Antibody Fv variants against a sporulation protein

The target is a sporulation protein: MTESIAELLAGLQVQRVRAGTGLRLELSGSVTVLVDSDFRLLAAGGVEHFYPQLGTGVSGGLAVLTGSRLTGAAVSPAGGLELAFDSGRRLVVPPDTAEHPWQIIGPDGPLFTAEPGGYLTG

The starting Fv, numbered sequentially along each chain, is: VH: QVQLVQSGAEVKKPGASVKVSCKASGYTFTSPTAHWVRQAPGQGLEWMGYIIVVNGEPKYNEKFRGKATMTSDTSASTAYMELSSLRSDDTAVYYCAREGMYSLSYGYWGQGTTVTVSS VL: DIVMTQSPSTLSASVGDRVTITCKASQDVGENLAWYQQKPGKAPKLLISDASTLQSGVPSRFSGSGSGTEFTLTISSLQPDDFATYFCQQQNDETRTFGQGTKLEIK

In silico complex, binder last:
Amino acid sequence: MTESIAELLAGLQVQRVRAGTGLRLELSGSVTVLVDSDFRLLAAGGVEHFYPQLGTGVSGGLAVLTGSRLTGAAVSPAGGLELAFDSGRRLVVPPDTAEHPWQIIGPDGPLFTAEPGGYLTG
Amino acid sequence: QVQLVQSGAEVKKPGASVKVSCKASGYTFTSPTAHWVRQAPGQGLEWMGYIIVVNGEPKYNEKFRGKATMTSDTSASTAYMELSSLRSDDTAVYYCAREGMYSLSYGYWGQGTTVTVSS
Amino acid sequence: DIVMTQSPSTLSASVGDRVTITCKASQDVGENLAWYQQKPGKAPKLLISDASTLQSGVPSRFSGSGSGTEFTLTISSLQPDDFATYFCQQQNDETRTFGQGTKLEIK
Repeated sequence: MTESIAELLAGLQVQRVRAGTGLRLELSGSVTVLVDSDFRLLAAGGVEHFYPQLGTGVSGGLAVLTGSRLTGAAVSPAGGLELAFDSGRRLVVPPDTAEHPWQIIGPDGPLFTAEPGGYLTG
Repeated sequence: QVQLVQSGAEVKKPGASVKVSCKASGYTFTSPTAHWVRQAPGQGLEWMGYIIVVNGEPKYNEKFRGKATMTSDTSASTAYMELSSLRSDDTAVYYCAREGMYSLSYGYWGQGTTVTVSS
Repeated sequence: DIVMTQSPSTLSASVGDRVTITCKASQDVGENLAWYQQKPGKAPKLLISDASTLQSGVPSRFSGSGSGTEFTLTISSLQPDDFATYFCQQQNDETRTFGQGTKLEIK
């Protein structure tokens, strides 16, 4: 049975958050989420926007993800990514026409690579 | 196809309480907050607060502190709002709302629950 | 609290007209603004998120623009189905403040 991104990621814990030229979420199970495109961290109290091509450091919003567990994940028809956490926060990566916006890397190498292009749906 | 279905209309006497429910269905991925919005007859929309459904943590508009109590039942995909010590000026339609995928905007709304408080 | 002020409060227009509704925030909300349409007896419907992002199923005659403190909703060619009340809402903090509404009446 082919495992979906949602099935792969559900229940995994964020072990480390690294930021540099992009975002790297190191999860339990030797799974890593890489984000190289613009993304947002949504919480009930507001939205924080991140622009990897303009430089990204670990912010208070991003650092708070350490220790959180994923409660769900979704990929939109246009290739956008949504990760939901047990804190009530969401990390969302809208589709991007110019770059590979995100990747999921497993213990044996890449598992999913988002293709460039798409439209925002929501 | 996401749906938010609210409990039916209520007619109450002053001093009573009422509990409105909002059940979500059709989610393959659950947005984390359920918001409550009030609309008094002939008036605009007023945000009352939210609850983080997965952990039961509420946040209230200060106007409604002590009036509204928000709870959730994650296993039933249902949010609740109880209004206590009802007065005639609590007469309104009460909506639940939930966020869409990429934004904090309310992409999904319940049909509304009319609460009428009269002697 | 962030106060959202809409203008005009009531707008009369004919089918085919270009209609513009404005929303002013008391402080900078970036692009964290939504537009809703509400018809009598019905729940509000999201039209625009993030100031300018048109929602799926919303006719392309609707558009939003602005950032910071001033925002507009435009209907490029008014249709009979567009008779409704329109609300803006800021999402820059927890309070999720709505504007007071603009009633669009068909002339």

All structures and binding effects here are computed predictions, and none is an experimental measurement.

The VH L104D + VL N32Y variant is predicted to bind far more weakly than the starting design. VH L104, in CDR-H3, rests against target L42, G46 and V47, while VL N32 only grazes target V47 and H49. The variant cannot be placed reliably. A carboxylate on that hydrophobic patch is probably costly, though the bulky tyrosine may contribute.

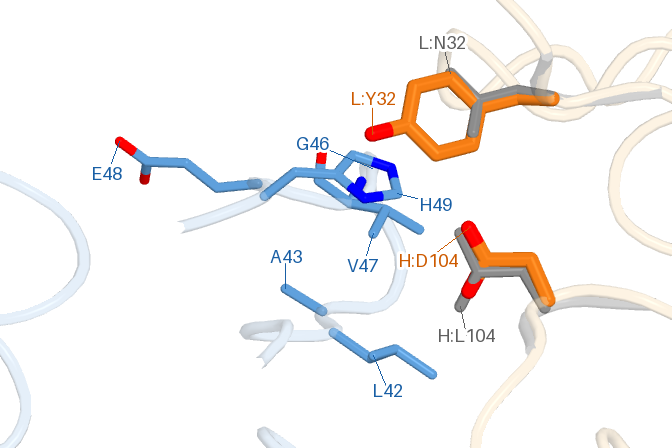
VH L104D + VL N32Y laid onto the earlier pose near target L42, V47 and H49, with old side chains gray, new ones orange and target residues blue. Only one of the repeated predictions is pictured each time, with dashes for its possible hydrogen bonds; the text goes by what most predictions agree on, which may be fewer bonds.

VH I52P + VL D93P likely makes the Fv a far looser binder than the starting design. Both original contacts are marginal, VH I52 with target S87 and G88, and VL D93 with target G45. No dependable pose emerges, and I suspect that one or both prolines distort their loops.

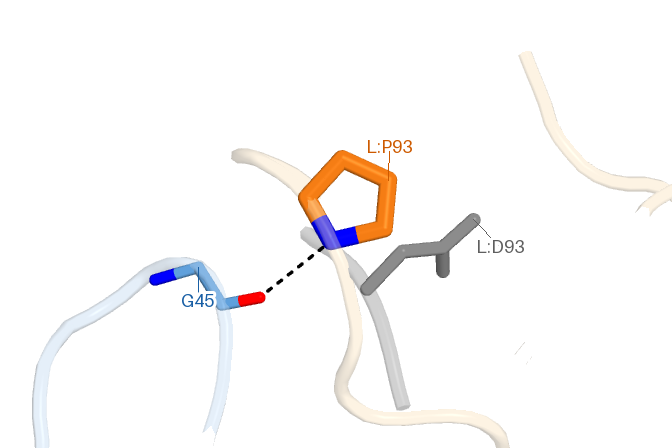
VL D93P beside target G45.

Swap in VH N55R + VH G100P and predicted binding stays about the same. The arginine turns a glancing contact with target D86 and S87 into close packing, with a salt bridge and a hydrogen bond to D86. The proline keeps the backbone hydrogen bond to target R90, but VH M101 and Y102 lose theirs to target R90 and R40. Gains and losses may cancel, and the starting design stays.

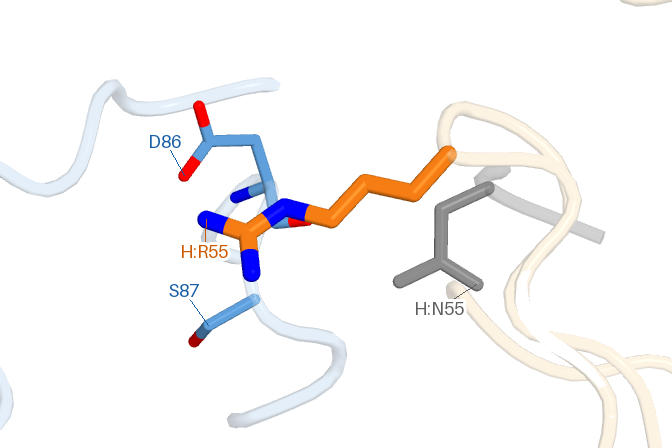
VH N55R with target D86 and S87.

VH P32W + VH E99Y sharply weakens computed binding. VH P32 sits against target G88 and R90, and VH E99 forms a salt bridge with that same arginine. The variant's pose is uncertain, but tyrosine cannot supply the negative charge, and tryptophan may be too large for the proline's place.

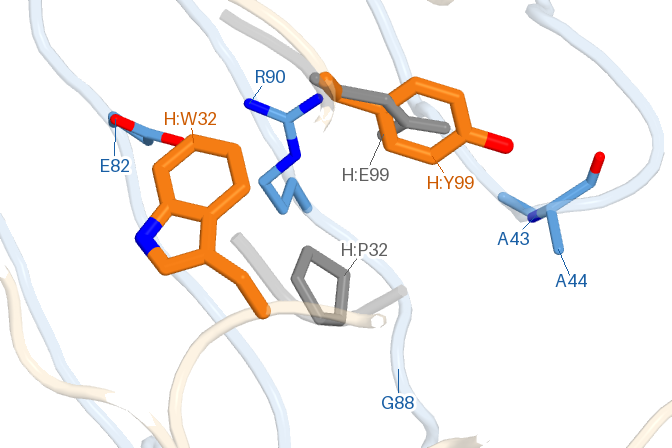
VH P32W + VH E99Y laid onto the earlier pose, with target E82, G88 and R90.

The VH F29Y + VH Y102W variant is a far stronger binder than the starting design in the prediction. VH Y29 keeps the ring's packing across target G72, A73, A74, E82 and A84 and adds a hydrogen bond to E82, a natural partner for a hydroxyl. VH W102 gives up a hydrogen bond to target S76 and contact with P94 and P95. It lies against target S76, G80, L81 and V92 and gains a backbone hydrogen bond to E82. Either change could supply the improvement, and both are carried forward.

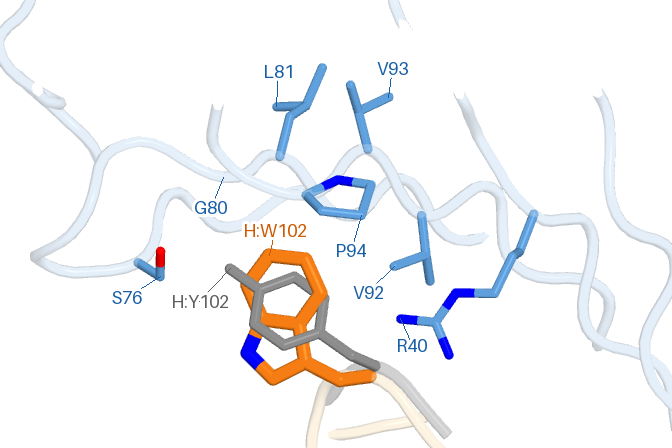
VH Y102W among target R40, S76, G80, L81 and V92.

VH I52L + VH G100A likely makes the Fv a tighter binder than the best design so far. Leucine covers target S87 and G88 as isoleucine does, and alanine retains the backbone hydrogen bond to target R90, while VH N55 loses a hydrogen bond to the backbone of target D86. These contacts do not explain the gain, though alanine might steady CDR-H3. Both changes are kept.

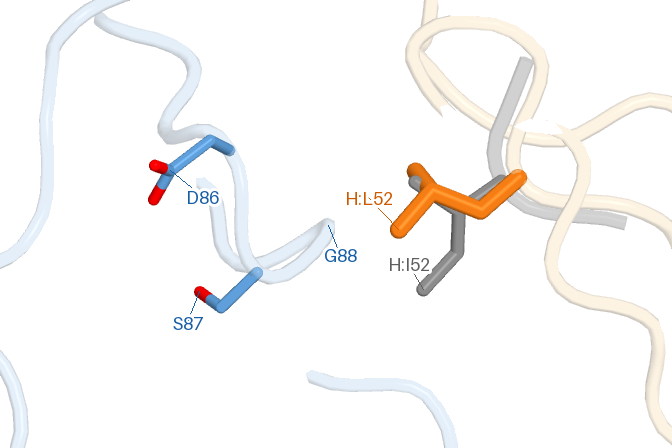
VH I52L next to target D86, S87 and G88.

Put in VH Y29S + VH L52I and the modelled binder ends up far weaker. Serine merely brushes target T71, G72 and A84, giving up the tyrosine's broad packing and its hydrogen bond to target E82. Isoleucine still covers target S87 and G88, so the missing ring is the likelier cause. Glycine and alanine make a shallow strand surface that should suit a broad aromatic face.

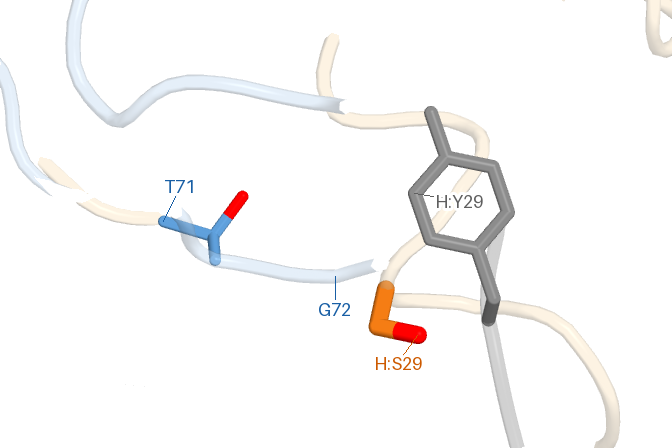
VH Y29S near target T71 and G72, with the old binder laid onto the new pose.

VH S31D + VH L52S greatly weakens predicted binding. In the best design so far, VH S31 touches target R90 and VH L52 lies over target S87 and G88. The variant has no trustworthy pose. Serine probably sacrifices the leucine's packing, and aspartate, although it might pair with target R90, could also be repelled by target E82.

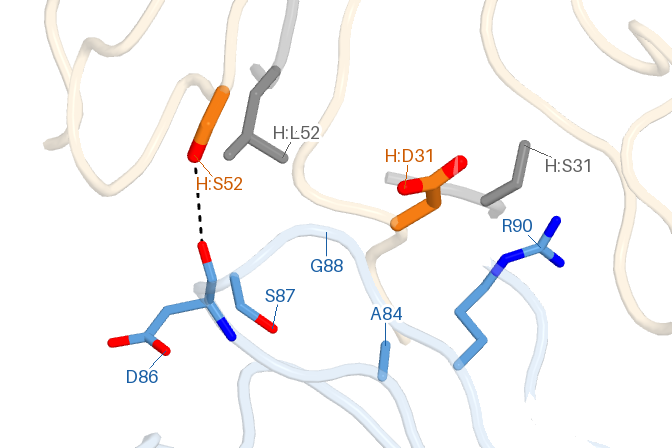
VH S31D + VH L52S with target D86, S87, G88 and R90.

The VH S31N + VH M101S variant is expected to bind far more weakly than the best design so far. Asparagine loses the contact with target R90 and finds no lasting replacement. Serine gives up the methionine's packing on target A74 and only skims E82 and R90. VH Y29 also slips toward the target helix at T2, E3 and A6, losing its hydrogen bond to target E82, which suggests that these neighbours help seat the ring.

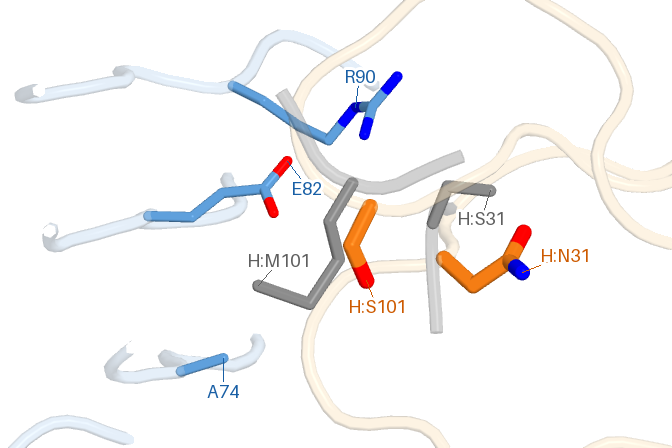
VH S31N + VH M101S with target A74, E82 and R90.

VH P32S + VH S103K likely leaves the Fv a much looser binder. Both original residues engage target R90, the proline by packing and the serine through a backbone hydrogen bond. Without a reliable pose I can only infer that CDR-H1 loses rigidity, or that lysine brings an unwelcome positive charge near the arginine.

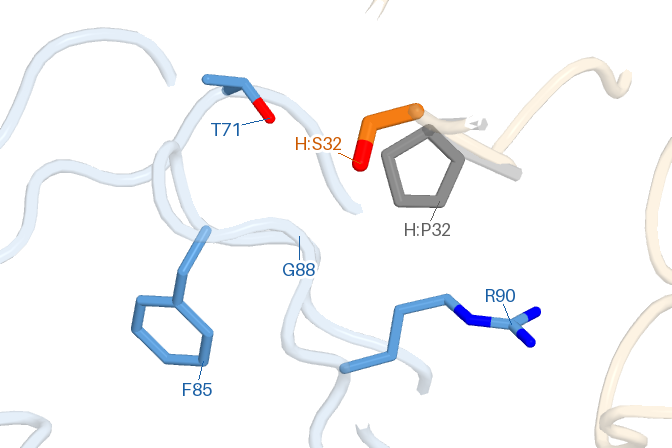
VH P32S with target T71, F85, G88 and R90.

With VH P32L + VH E99D swapped in, predicted binding ends up far weaker. Leucine loses the proline's fit against target G88 and R90 and makes only faint contact with T71, F85 and D86. Aspartate keeps the salt bridge to target R90, yet VH Y29, L52 and M101 each lose some packing. Preserving the charge is apparently not enough, though the shorter acid and the larger leucine cannot be judged separately.

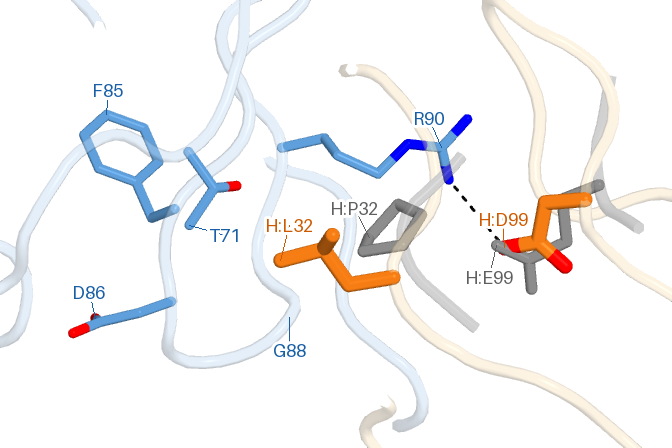
VH P32L + VH E99D with target T71, F85, D86, G88 and R90.

VH Y29V + VL R96W weakens modelled binding by a wide margin. Valine makes no stable contact, whereas tyrosine spans the target's alanine-rich surface and bonds to its E82. In VL, tryptophan touches target A44 but loses the arginine's hydrogen bond to that residue's backbone. Either loss could matter, and the first again suggests that VH position 29 needs reach.

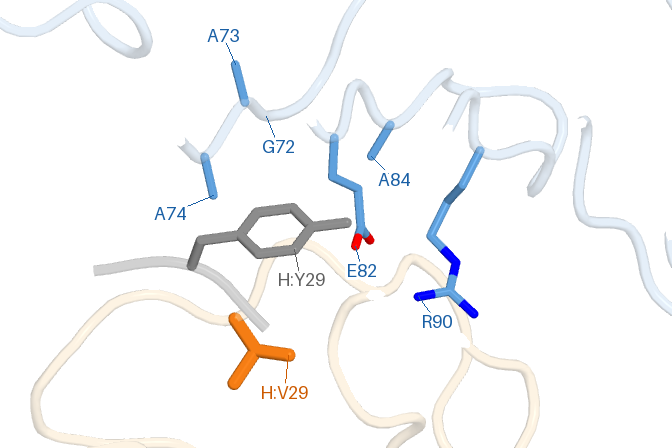
VH Y29V with target G72, A73, A74, E82 and A84.

The VH W102F variant is predicted to be a stronger binder than the best design so far. Phenylalanine nestles among target S76, G80, L81, E82 and V92, keeping the backbone hydrogen bond to E82 but not the one to R40. Next door, VH M101 gains packing on target S76 and E82. The smaller ring seems to let both side chains settle. Here the gain belongs to a single change, and it is carried forward.

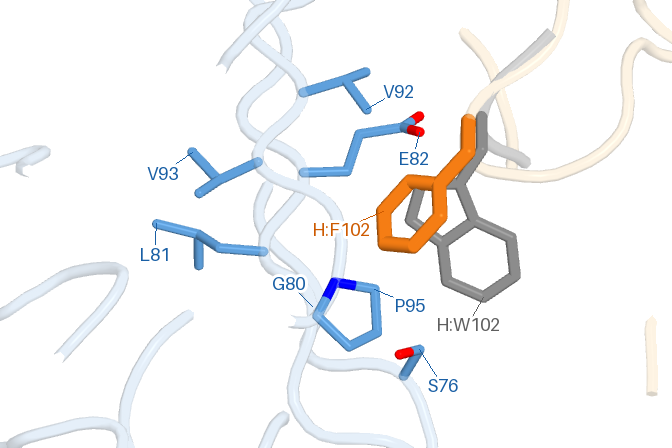
VH W102F among target S76, G80, L81, E82 and V92.

VH Y29F + VH F102Y likely makes binding far looser than in the best design so far. Without its hydroxyl, VH residue 29 loses the hydrogen bond to target E82 and keeps only its packing on A74. VH Y102 gains a hydrogen bond to target S76 and a backbone one to R40, but stops packing against L81 and E82. My reading is that a hydroxyl anchors the first ring and may displace the second, although the two effects are not separated.

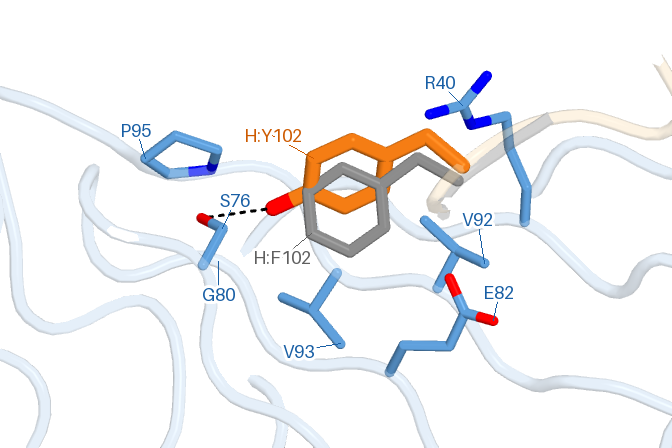
VH F102Y with target R40, S76, G80, E82 and V92.

Swap in VH S31W and the Fv ends up a far weaker binder in the prediction. Serine sits just at the edge of target R90. Tryptophan adds a hydrogen bond to target E82, and VH V54 gains contact with target D86, while VH L52 comes off target G88. That hardly explains so large a drop, but the bulky ring may disturb how the neighbouring loops sit.

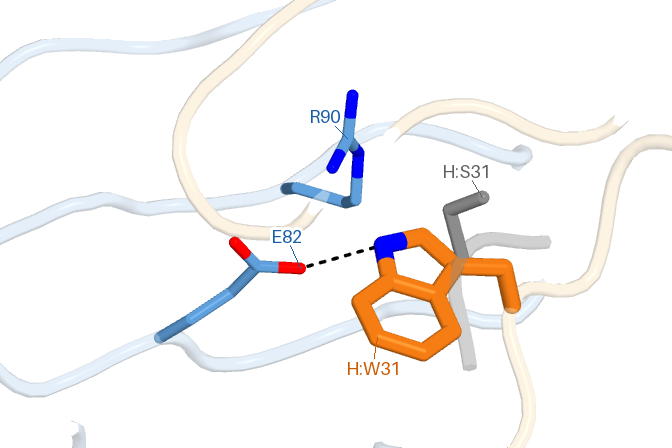
VH S31W with target E82 and R90.

The best design overall carries VH F29Y + VH I52L + VH G100A + VH Y102F, leaves VL unchanged, and is predicted to bind far better than the start, with a confidently modelled interface.

Its sequence is: VH: QVQLVQSGAEVKKPGASVKVSCKASGYTYTSPTAHWVRQAPGQGLEWMGYILVVNGEPKYNEKFRGKATMTSDTSASTAYMELSSLRSDDTAVYYCAREAMFSLSYGYWGQGTTVTVSS VL: DIVMTQSPSTLSASVGDRVTITCKASQDVGENLAWYQQKPGKAPKLLISDASTLQSGVPSRFSGSGSGTEFTLTISSLQPDDFATYFCQQQNDETRTFGQGTKLEIK

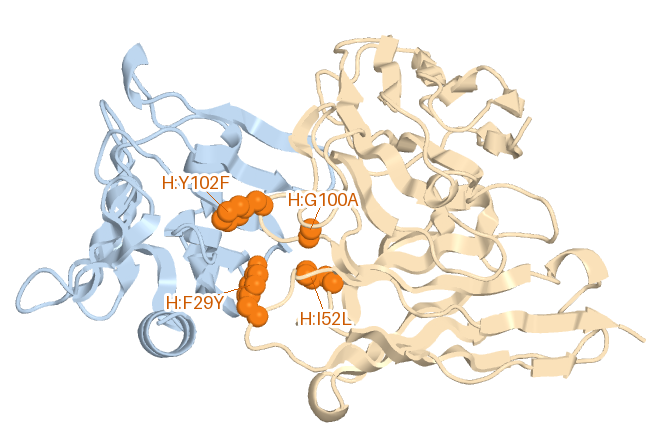
The whole final complex, with the target pale blue, the binder pale orange and side chains that differ from the start as orange spheres.

The predictions favor a binder organised around target E82 and R90. Near E82 they favor two aromatic rings: tyrosine at VH 29, covering the small strand residues and offering a hydrogen bond, and phenylalanine at VH 102, with VH M101 packed alongside. Around target R90 they favor glutamate at VH 99, proline at VH 32, a small serine at VH 31, and backbone hydrogen bonds from VH A100 and S103. Leucines at VH 52 and 104 cover the flanking surfaces, while VL D50 pairs with target R40 and VL R96 bonds to the backbone of target A44.

They disfavor shrinking VH 29, adding bulk at VH 31, disturbing the residues around target R90, and trading hydrophobic contacts for small polar or charged side chains. Extra hydrogen bonds or salt bridges do not ensure better predicted binding. Only phenylalanine over tryptophan at VH 102 and serine over tryptophan at VH 31 rest on single changes; the other preferences are inferred from paired changes and modelled contacts.